The target is a BON domain-containing protein from Rhizobium. The site is a face of its β-strands, where valines lie among charged and polar side chains, together with a loop near the N-terminus.

Target sequence: MVFKERTFFGTDPGDVAADQPADLEARVADTLAAMRDIEASDVSVVSRGNTIVLSGFIGSPDEADRAVEAAKSVEGVNEVVNQLTIPEMRN

Starting nanobody: DVQLVESGGGLVQPGGSLRLSCAYSGSISSFVFQDWYRQAPGKERELVAGILNNGTNSADSTNYADSVKGRFTISRDSAKNTVYLQMNSLKPEDTAVYYCNAEDFDGGEEYDYWGQGTQVTVSS

Predicted complex (target, then binder):
């Protein structure tokens, strides 16, 4: 178990009244949950400043691409790191 | 079973330099965040420098605490599985145990890995 404290990768806290990291994380999660072309219930969204890490499970590479693009579209997101796992089996 | 091992700490006079190394087992491309923290006696652990692995051959994103900007440089050598902290113009207030930290994400879980720390002492 880990606790997230301060992070460097995000909005400059000294001069910007931008969205706080928790608000950004929630807005990205809400955006993904509202999408009809992906199943986001097993997707984890973590913010570090203005960087979003998507992890967990998603159904296909196409869904992962759409999730990443959607996360990038949220205001305040500078970078998206794709750590999503596709659990489909070929063997 | 990720292991992080810091080295390079020691005793140095004000104005001096040290380079800390954090050697890790596993591919550097599997970690998302690699950071240096420090903890001085009687103080809370604080973030000193961080590097973001964005998964490409683009330059990694780096950031620094205000107290070390211009004096410290974080860098990564993926061929050696090592992250460095070059510390120049050292001051007595830089005296602390320095810890490397790496974060990974696997299957929706966040994994935090810490080294045991290396002592840096800047004698006034």
């Amino acid at each position: 178990m880990v606790f997230k404290e301060r992070t460097f990768f995000g909005t400059d806290p000294g001069d910007v009244a931008a969205d706080q990291p928790a608000d950004l994380e929630a807005r990205v999660a809400d955006t993904l949950a509202a999408m009809r072309d992906i199943e986001a219930s097993d997707v984890s969204v973590v913010s570090r400043g203005n960087t979003i890490v998507l992890s967990g499970f998603i159904g296909s590479p196409d869904e992962a691409d759409r999730a990443v693009e959607a996360a990038k579209s949220v205001e305040g997101v500078n970078e998206v790191v794709n750590q999503l796992t596709i659990p489909e089996m070929r063997n | 079973d990720v292991q992080l091992v810091e080295s390079g700490g020691g005793l140095v006079q004000p104005g001096g330099s040290l380079r800390l190394s954090c050697a890790y087992s596993g591919s550097i491309s599997s970690f998302v965040f690699q950071d240096w923290y420090r903890q001085a006696p009687g103080k809370e652990r604080e973030l000193v420098a961080g590097i973001l692995n964005n998964g490409t051959n683009s330059a990694d994103s780096t950031n620094y605490a205000d107290s070390v900007k211009g004096r410290f440089t974080i860098s990564r050598d993926s061929a050696k599985n090592t992250v460095y902290l070059q510390m120049n113009s050292l001051k007595p207030e830089d005296t602390a145990v320095y810890y490397c930290n790496a974060e990974d994400f696997d299957g929706g879980e966040e994994y935090d890995y810490w080294g045991q720390g290396t002592q840096v002492t800047v004698s006034s």

All structures and changes in binding here are computed, not measured. Numbering runs sequentially along each chain, without an antibody scheme.

At the start, the binder's Val32, Phe33 and Phe105 together cover target Val46, Val53 and Val81, while its framework meets target Phe8 and Phe9. Each round modifies the parent, the best design so far.

## Round 1

How does binding shift, if at all, with V32F/G107Q/G108D?

It is predicted to shift downward, so the parent stays. In CDR1, Val32 rests against target Val81 and Gln83, while both CDR3 glycines skim the surface. Larger side chains may crowd these spots, but the variant has no reliable pose to check.

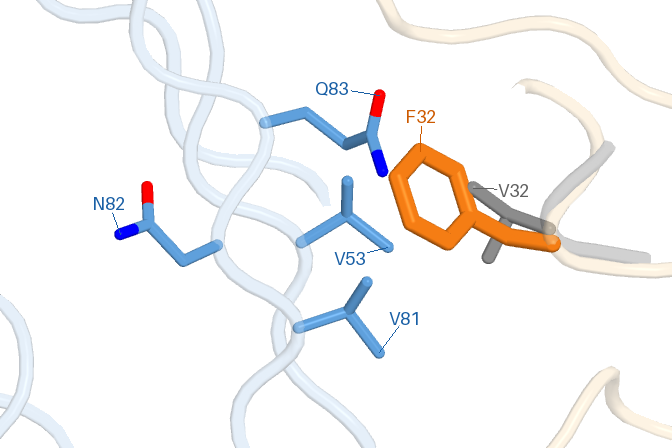
V32F near target Val81 and Gln83, with the old side chain gray, the new one orange and target residues blue. Only one of the repeated predictions is pictured each time, with dashes for its possible hydrogen bonds; a bond that most other predictions lack is treated as absent in the text.

## Round 2

In which direction does V32L/E103W/G108Y push binding?

Predicted binding stays about level, and the parent is kept. In CDR3, Trp103 trades glutamate's salt bridge to target Arg48 for packing against target Val46, Arg48 and Val53. Leu32 meets target Val53 and Val81, while Tyr108 finds no lasting partner. The binder shifts and its Phe33 loses contacts, perhaps offsetting the new packing.

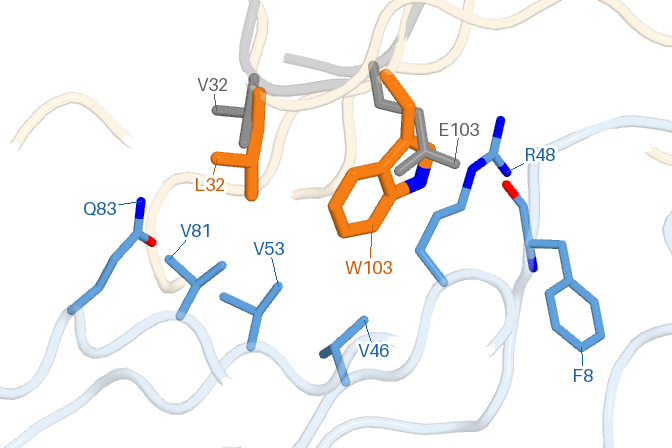
E103W and V32L with target Val46, Arg48, Val53 and Val81.

## Round 3

True or false: would L52F/G55N/D104T boost affinity?

False; predicted affinity is about the same, and the parent stays. In CDR2, Leu52 lies against target Phe9 and Glu79, while the other two positions make little contact. The variant's placement is uncertain, so contacts cannot explain the result.

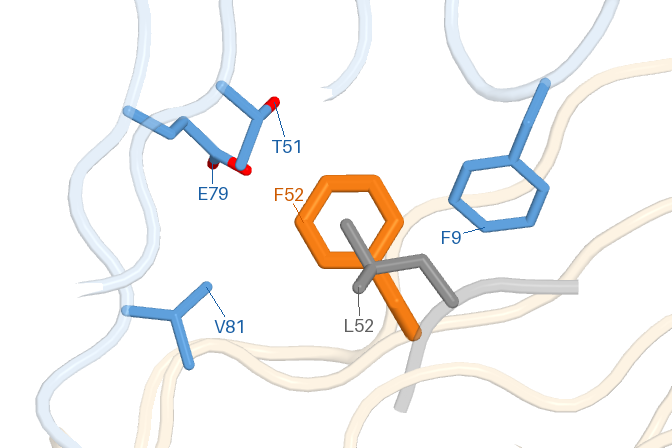
L52F beside target Phe9, Thr51 and Glu79.

## Round 4

Is binding diminished in the D106P/E109Y variant?

No, it is predicted to be roughly unchanged, and neither substitution is kept. Neither CDR3 position held the target before, and now Pro106 only grazes target Gln83. In a shifted pose, binder Asp104 gains a hydrogen bond to that glutamine, but some packing on target Thr7 and Phe9 is lost.

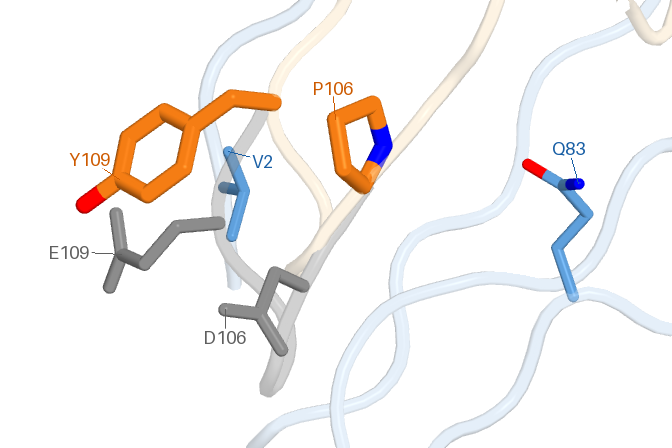
D106P and E109Y with target Val2 and Gln83.

## Round 5

Which way does affinity move with F105Y/G107R/G108P?

Downward, in the prediction, so the parent stands. In CDR3, Phe105 sits on target Val46, Val53 and Gln83. A hydroxyl may suit that largely nonpolar patch poorly, or replacing both glycines may restrict the loop. No dependable pose separates these possibilities.

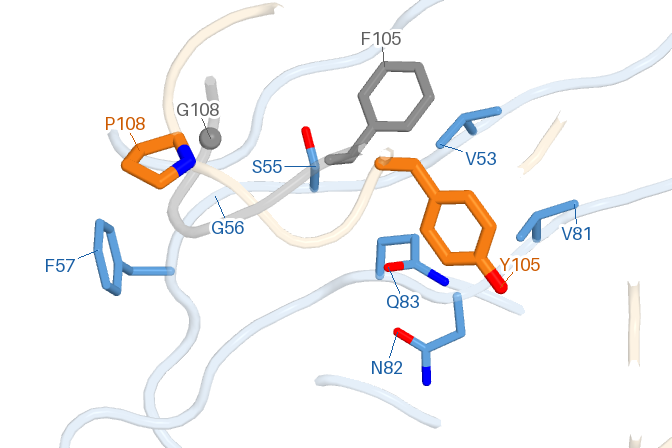
F105Y and G108P near target Val53, Phe57 and Gln83.

## Round 6

How does binding shift, if at all, with G55P/G108H?

Predicted binding shifts sharply upward, and this becomes the parent. Where glycine only brushed the surface, His108 packs against target Asp42 and Phe57 and hydrogen-bonds to target Ser44. Pro55 makes only slight contact, with target Val81, but the pose moves and its CDR2 neighbours engage: Asn54 bonds to the backbone of target Val80, and Asn57 to target Glu79. Proline may steady that loop, though either substitution could drive the gain.

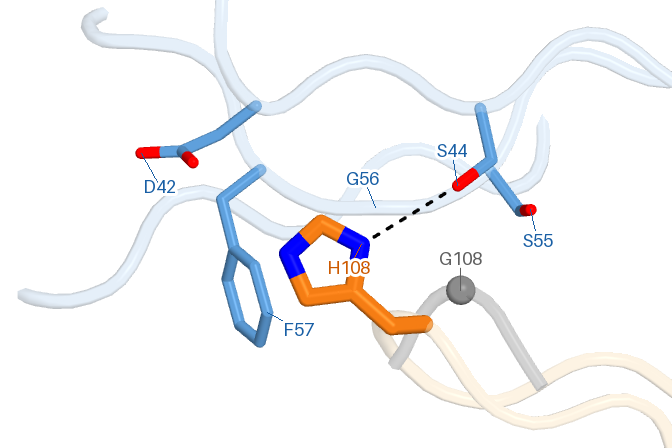
G108H among target Asp42, Ser44 and Phe57.

## Round 7

In which direction does L52N/N54E/D106K push binding?

Downward, as modelled, and the parent stays. Asn52 replaces leucine's packing with hydrogen bonds. Glu54 loses asparagine's bonds to target Glu79 and Val80, plausibly because a carboxylate cannot donate them. Lys106 gives up a salt bridge with target Arg90.

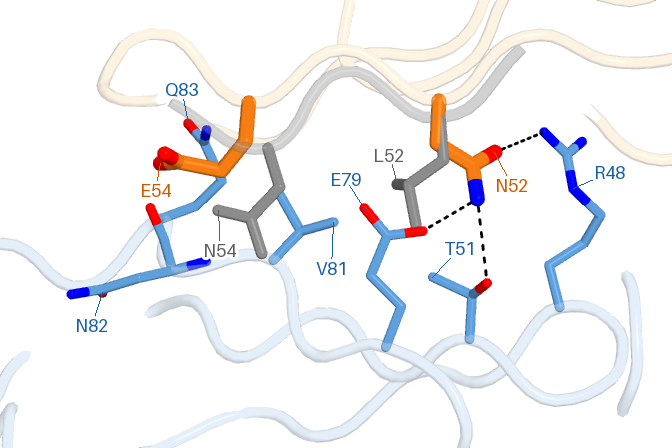
L52N and N54E with target Arg48, Thr51, Glu79 and Val81.

## Round 8

True or false: would N53H/E103Q/H108G boost affinity?

True, predicted affinity rises, and all three carry forward. His53, like the asparagine before it, only grazes target Val81. Gln103 gives up salt bridges to target Arg6 and Arg48, while binder Asp35 picks up the latter as the pose shifts. Restoring Gly108 sheds histidine's packing, so that packing appears dispensable. The contacts do not readily explain the gain.

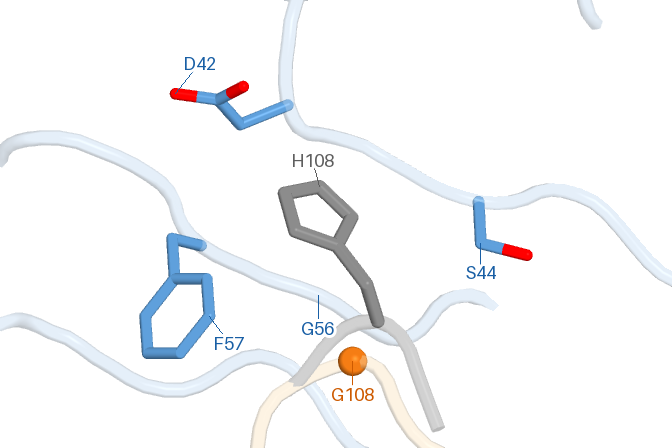
H108G beside target Asp42, Ser44 and Phe57.

## Round 9

Is binding diminished in the L52N/N54K variant?

Yes, predicted binding is greatly diminished, and the parent remains. Asn52 swaps packing on target Thr51 for hydrogen bonds to it and target Glu79. Lys54 lies against that glutamate but loses asparagine's hydrogen bonds, and binder Asn57 loses its bond too. Precise geometry may matter more here than opposite charge.

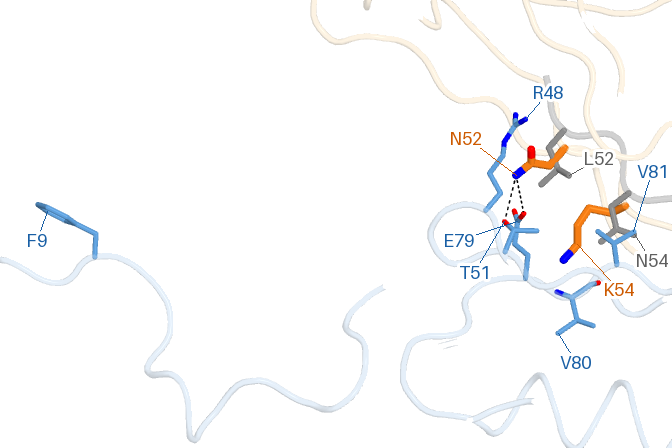
L52N and N54K with target Thr51, Glu79 and Val80.

## Round 10

Which way does affinity move with G50A/F105L/D112N?

It is predicted to fall steeply, so nothing is kept. In the parent, Phe105 spans target Val46, Val53, Ser55 and Gln83, whereas Gly50 and Asp112 make little or no contact. Leucine may cover that patch less well than a ring, but the variant cannot be placed reliably.

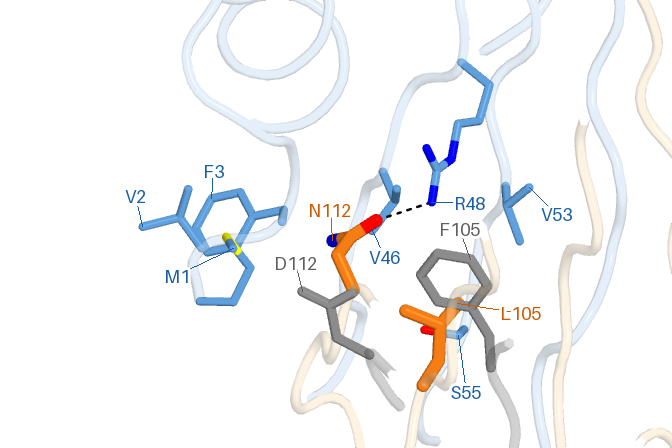
F105L and D112N with target Phe3, Val46, Arg48 and Val53.

## Round 11

How does binding shift, if at all, with V32S/F105Y?

It shifts far downward in the prediction, and the parent stays. Both substitutions put hydroxyls where nonpolar side chains met target valines, including Val81 and Val53. Burying unpaired polar groups could be costly, although no trustworthy pose confirms this.

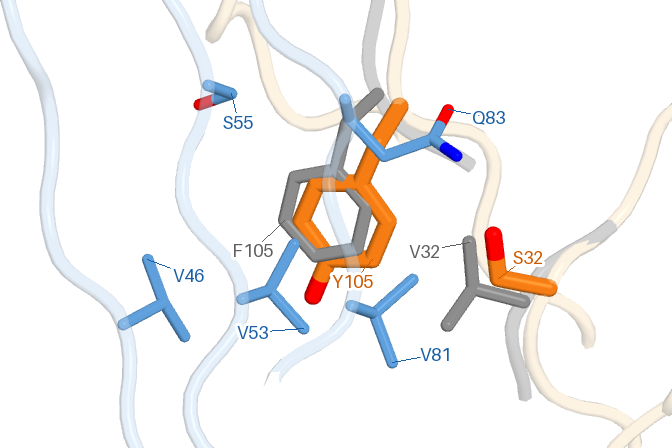
F105Y and V32S near target Val46, Val53 and Val81.

## Round 12

In which direction does N57I/S58P/D104A push binding?

Upward, as computed, making this the parent. Ile57 gives up a hydrogen bond to target Glu79, Pro58 stays clear of the target, and Ala104 loses a faint contact with target Gln83. The binder's framework Asn63 gains a bond to the backbone of target Phe9. The benefit may be indirect, perhaps through loop shape.

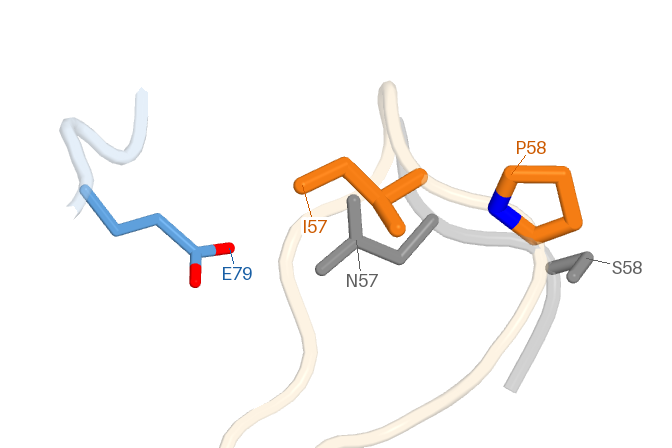
N57I and S58P with target Glu79.

## Round 13

True or false: would L52F/H53R/G108A boost affinity?

False; predicted affinity drops sharply, and the parent is retained. Leu52 fits against target Phe9 and Thr51, while His53 and Gly108 touch only lightly. The variant's pose is unresolved, and since L52F was tolerated in round 3, bulk at that position is an incomplete explanation.

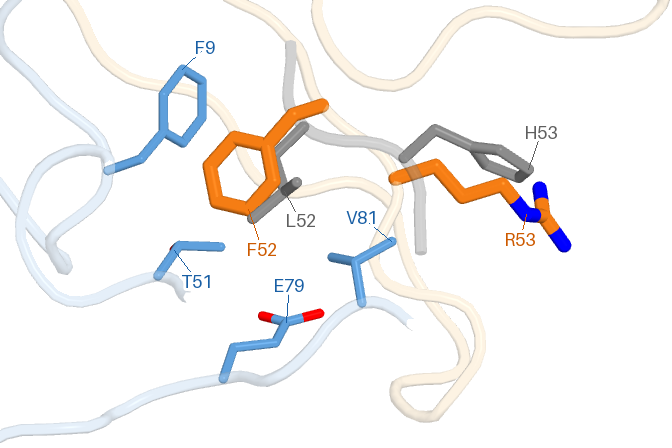
L52F and H53R near target Phe9, Thr51 and Val81.

## Round 14

Is binding diminished in the F33N/N54M/F105Q variant?

Yes, severely in the prediction, so the parent stays. The binder loses both rings that cover target Val53, along with the amide that bonds to target Glu79 and Val80. No convincing pose emerges, and any of these losses could contribute.

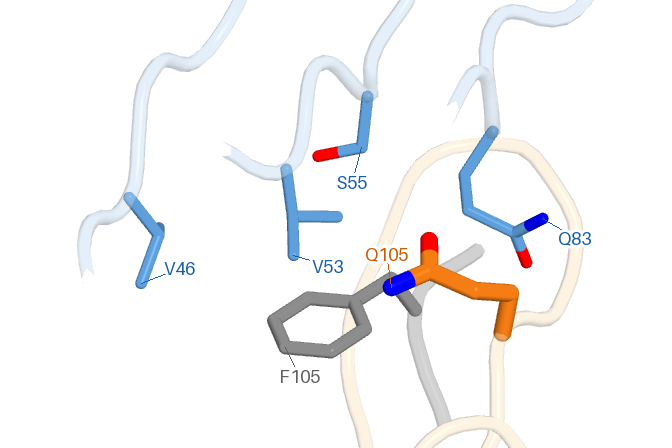
F105Q over target Val46, Val53 and Gln83.

## Round 15

Which way does affinity move with F33Y/H53W/G108T?

Far downward, as modelled, leaving the parent in place. Phe33 nestles among target Phe9, Arg48 and Val53, where a hydroxyl may fit poorly. The other substitutions enlarge residues that scarcely met the target. Without a reliable pose, the cause remains open.

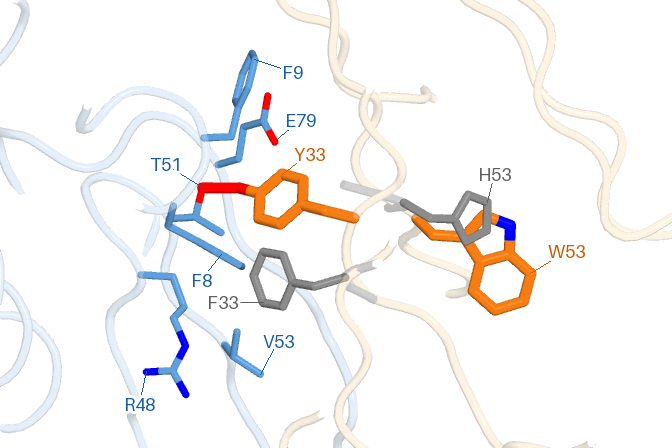
F33Y and H53W with target Phe9, Arg48, Val53 and Glu79.

## Round 16

How does binding shift, if at all, with D35T/I57L/F105L?

Predicted binding drops a long way, and the parent holds. In CDR1, threonine removes the charge that pairs Asp35 with target Arg6 and Arg48. Leu105 removes the ring over the target's valines, while Ile57 had little contact to lose. The first two are likelier causes, though the new pose is uncertain.

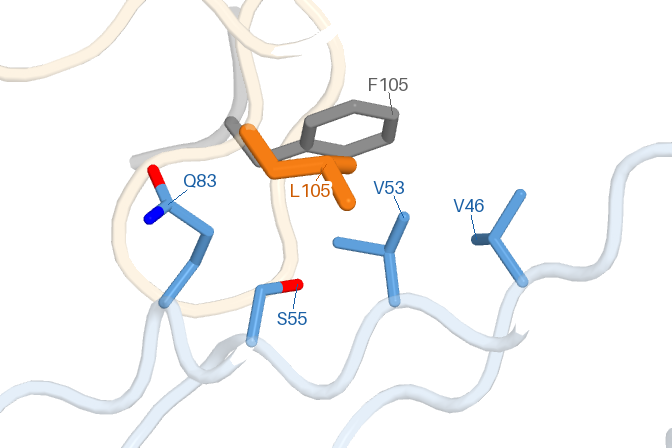
F105L beside target Val46, Val53 and Gln83.

## Round 17

In which direction does Q103M/G108F push binding?

Downward, in the prediction, so the parent stays. Met103, like glutamine, hardly reaches target Arg48. Phe108 adds packing against target Asp42 and Phe57, but the pose shifts: binder Asn101 and Asp112 release target Arg6, and binder Asn63 loses its bond to target Phe9. Those losses may outweigh the added contact.

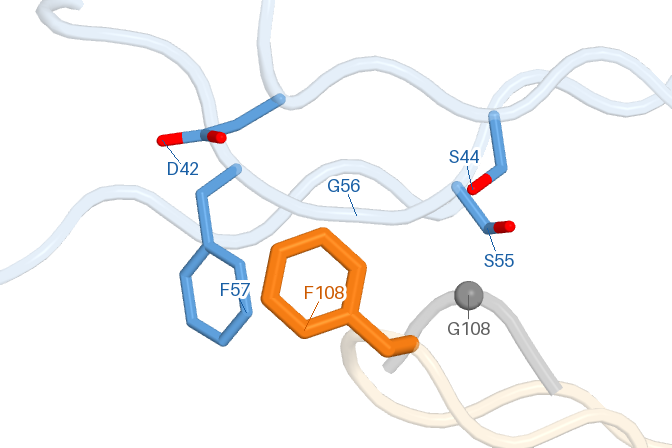
G108F near target Asp42, Ser44 and Phe57.

## What the target wants

The best design comes from round 12 and carries N53H/G55P/N57I/S58P/E103Q/D104A. It is predicted to bind far better than the start, with a confidently modelled interface.

Final sequence: DVQLVESGGGLVQPGGSLRLSCAYSGSISSFVFQDWYRQAPGKERELVAGILHNPTIPADSTNYADSVKGRFTISRDSAKNTVYLQMNSLKPEDTAVYYCNAQAFDGGEEYDYWGQGTQVTVSS

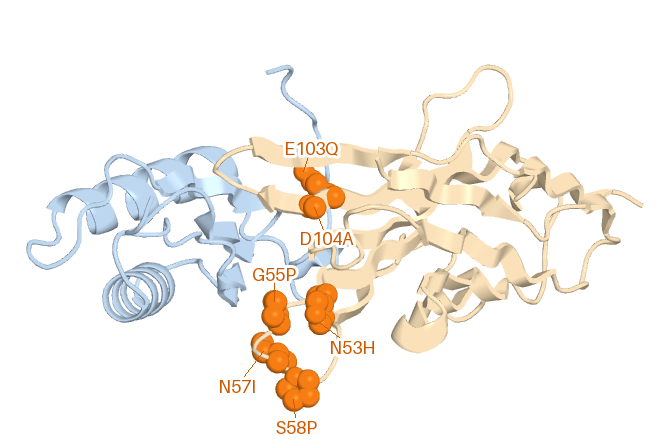
The final complex, with the target pale blue, the binder pale orange and side chains that differ from the start as orange spheres.

The predictions favor a nonpolar core on the binder: Phe33 and Phe105 around target Val53, a modest aliphatic residue at 32 against target Val81, and Leu52 against target Phe9 and Thr51. The binder's framework Leu47 and Asn63 hold the target's N-terminal loop.

Around that core, they favor an amide at binder position 54 to bond with target Glu79 and the Val80 backbone. Acidic binder residues meet the target's arginines, Asp35 pairing with both Arg6 and Arg48, and Asp112 with Arg6. Binder Asn101 also bonds to target Arg6, and binder Lys69 pairs with target Asp12.

The predictions argue against replacing the binder's Phe33, Asn54 or Phe105, since every such variant fares worse, though always alongside other substitutions. Extra bulk at binder position 108 is no dependable gain. The retained substitutions all make little direct contact, which suggests preserving the core and tuning the loops around it.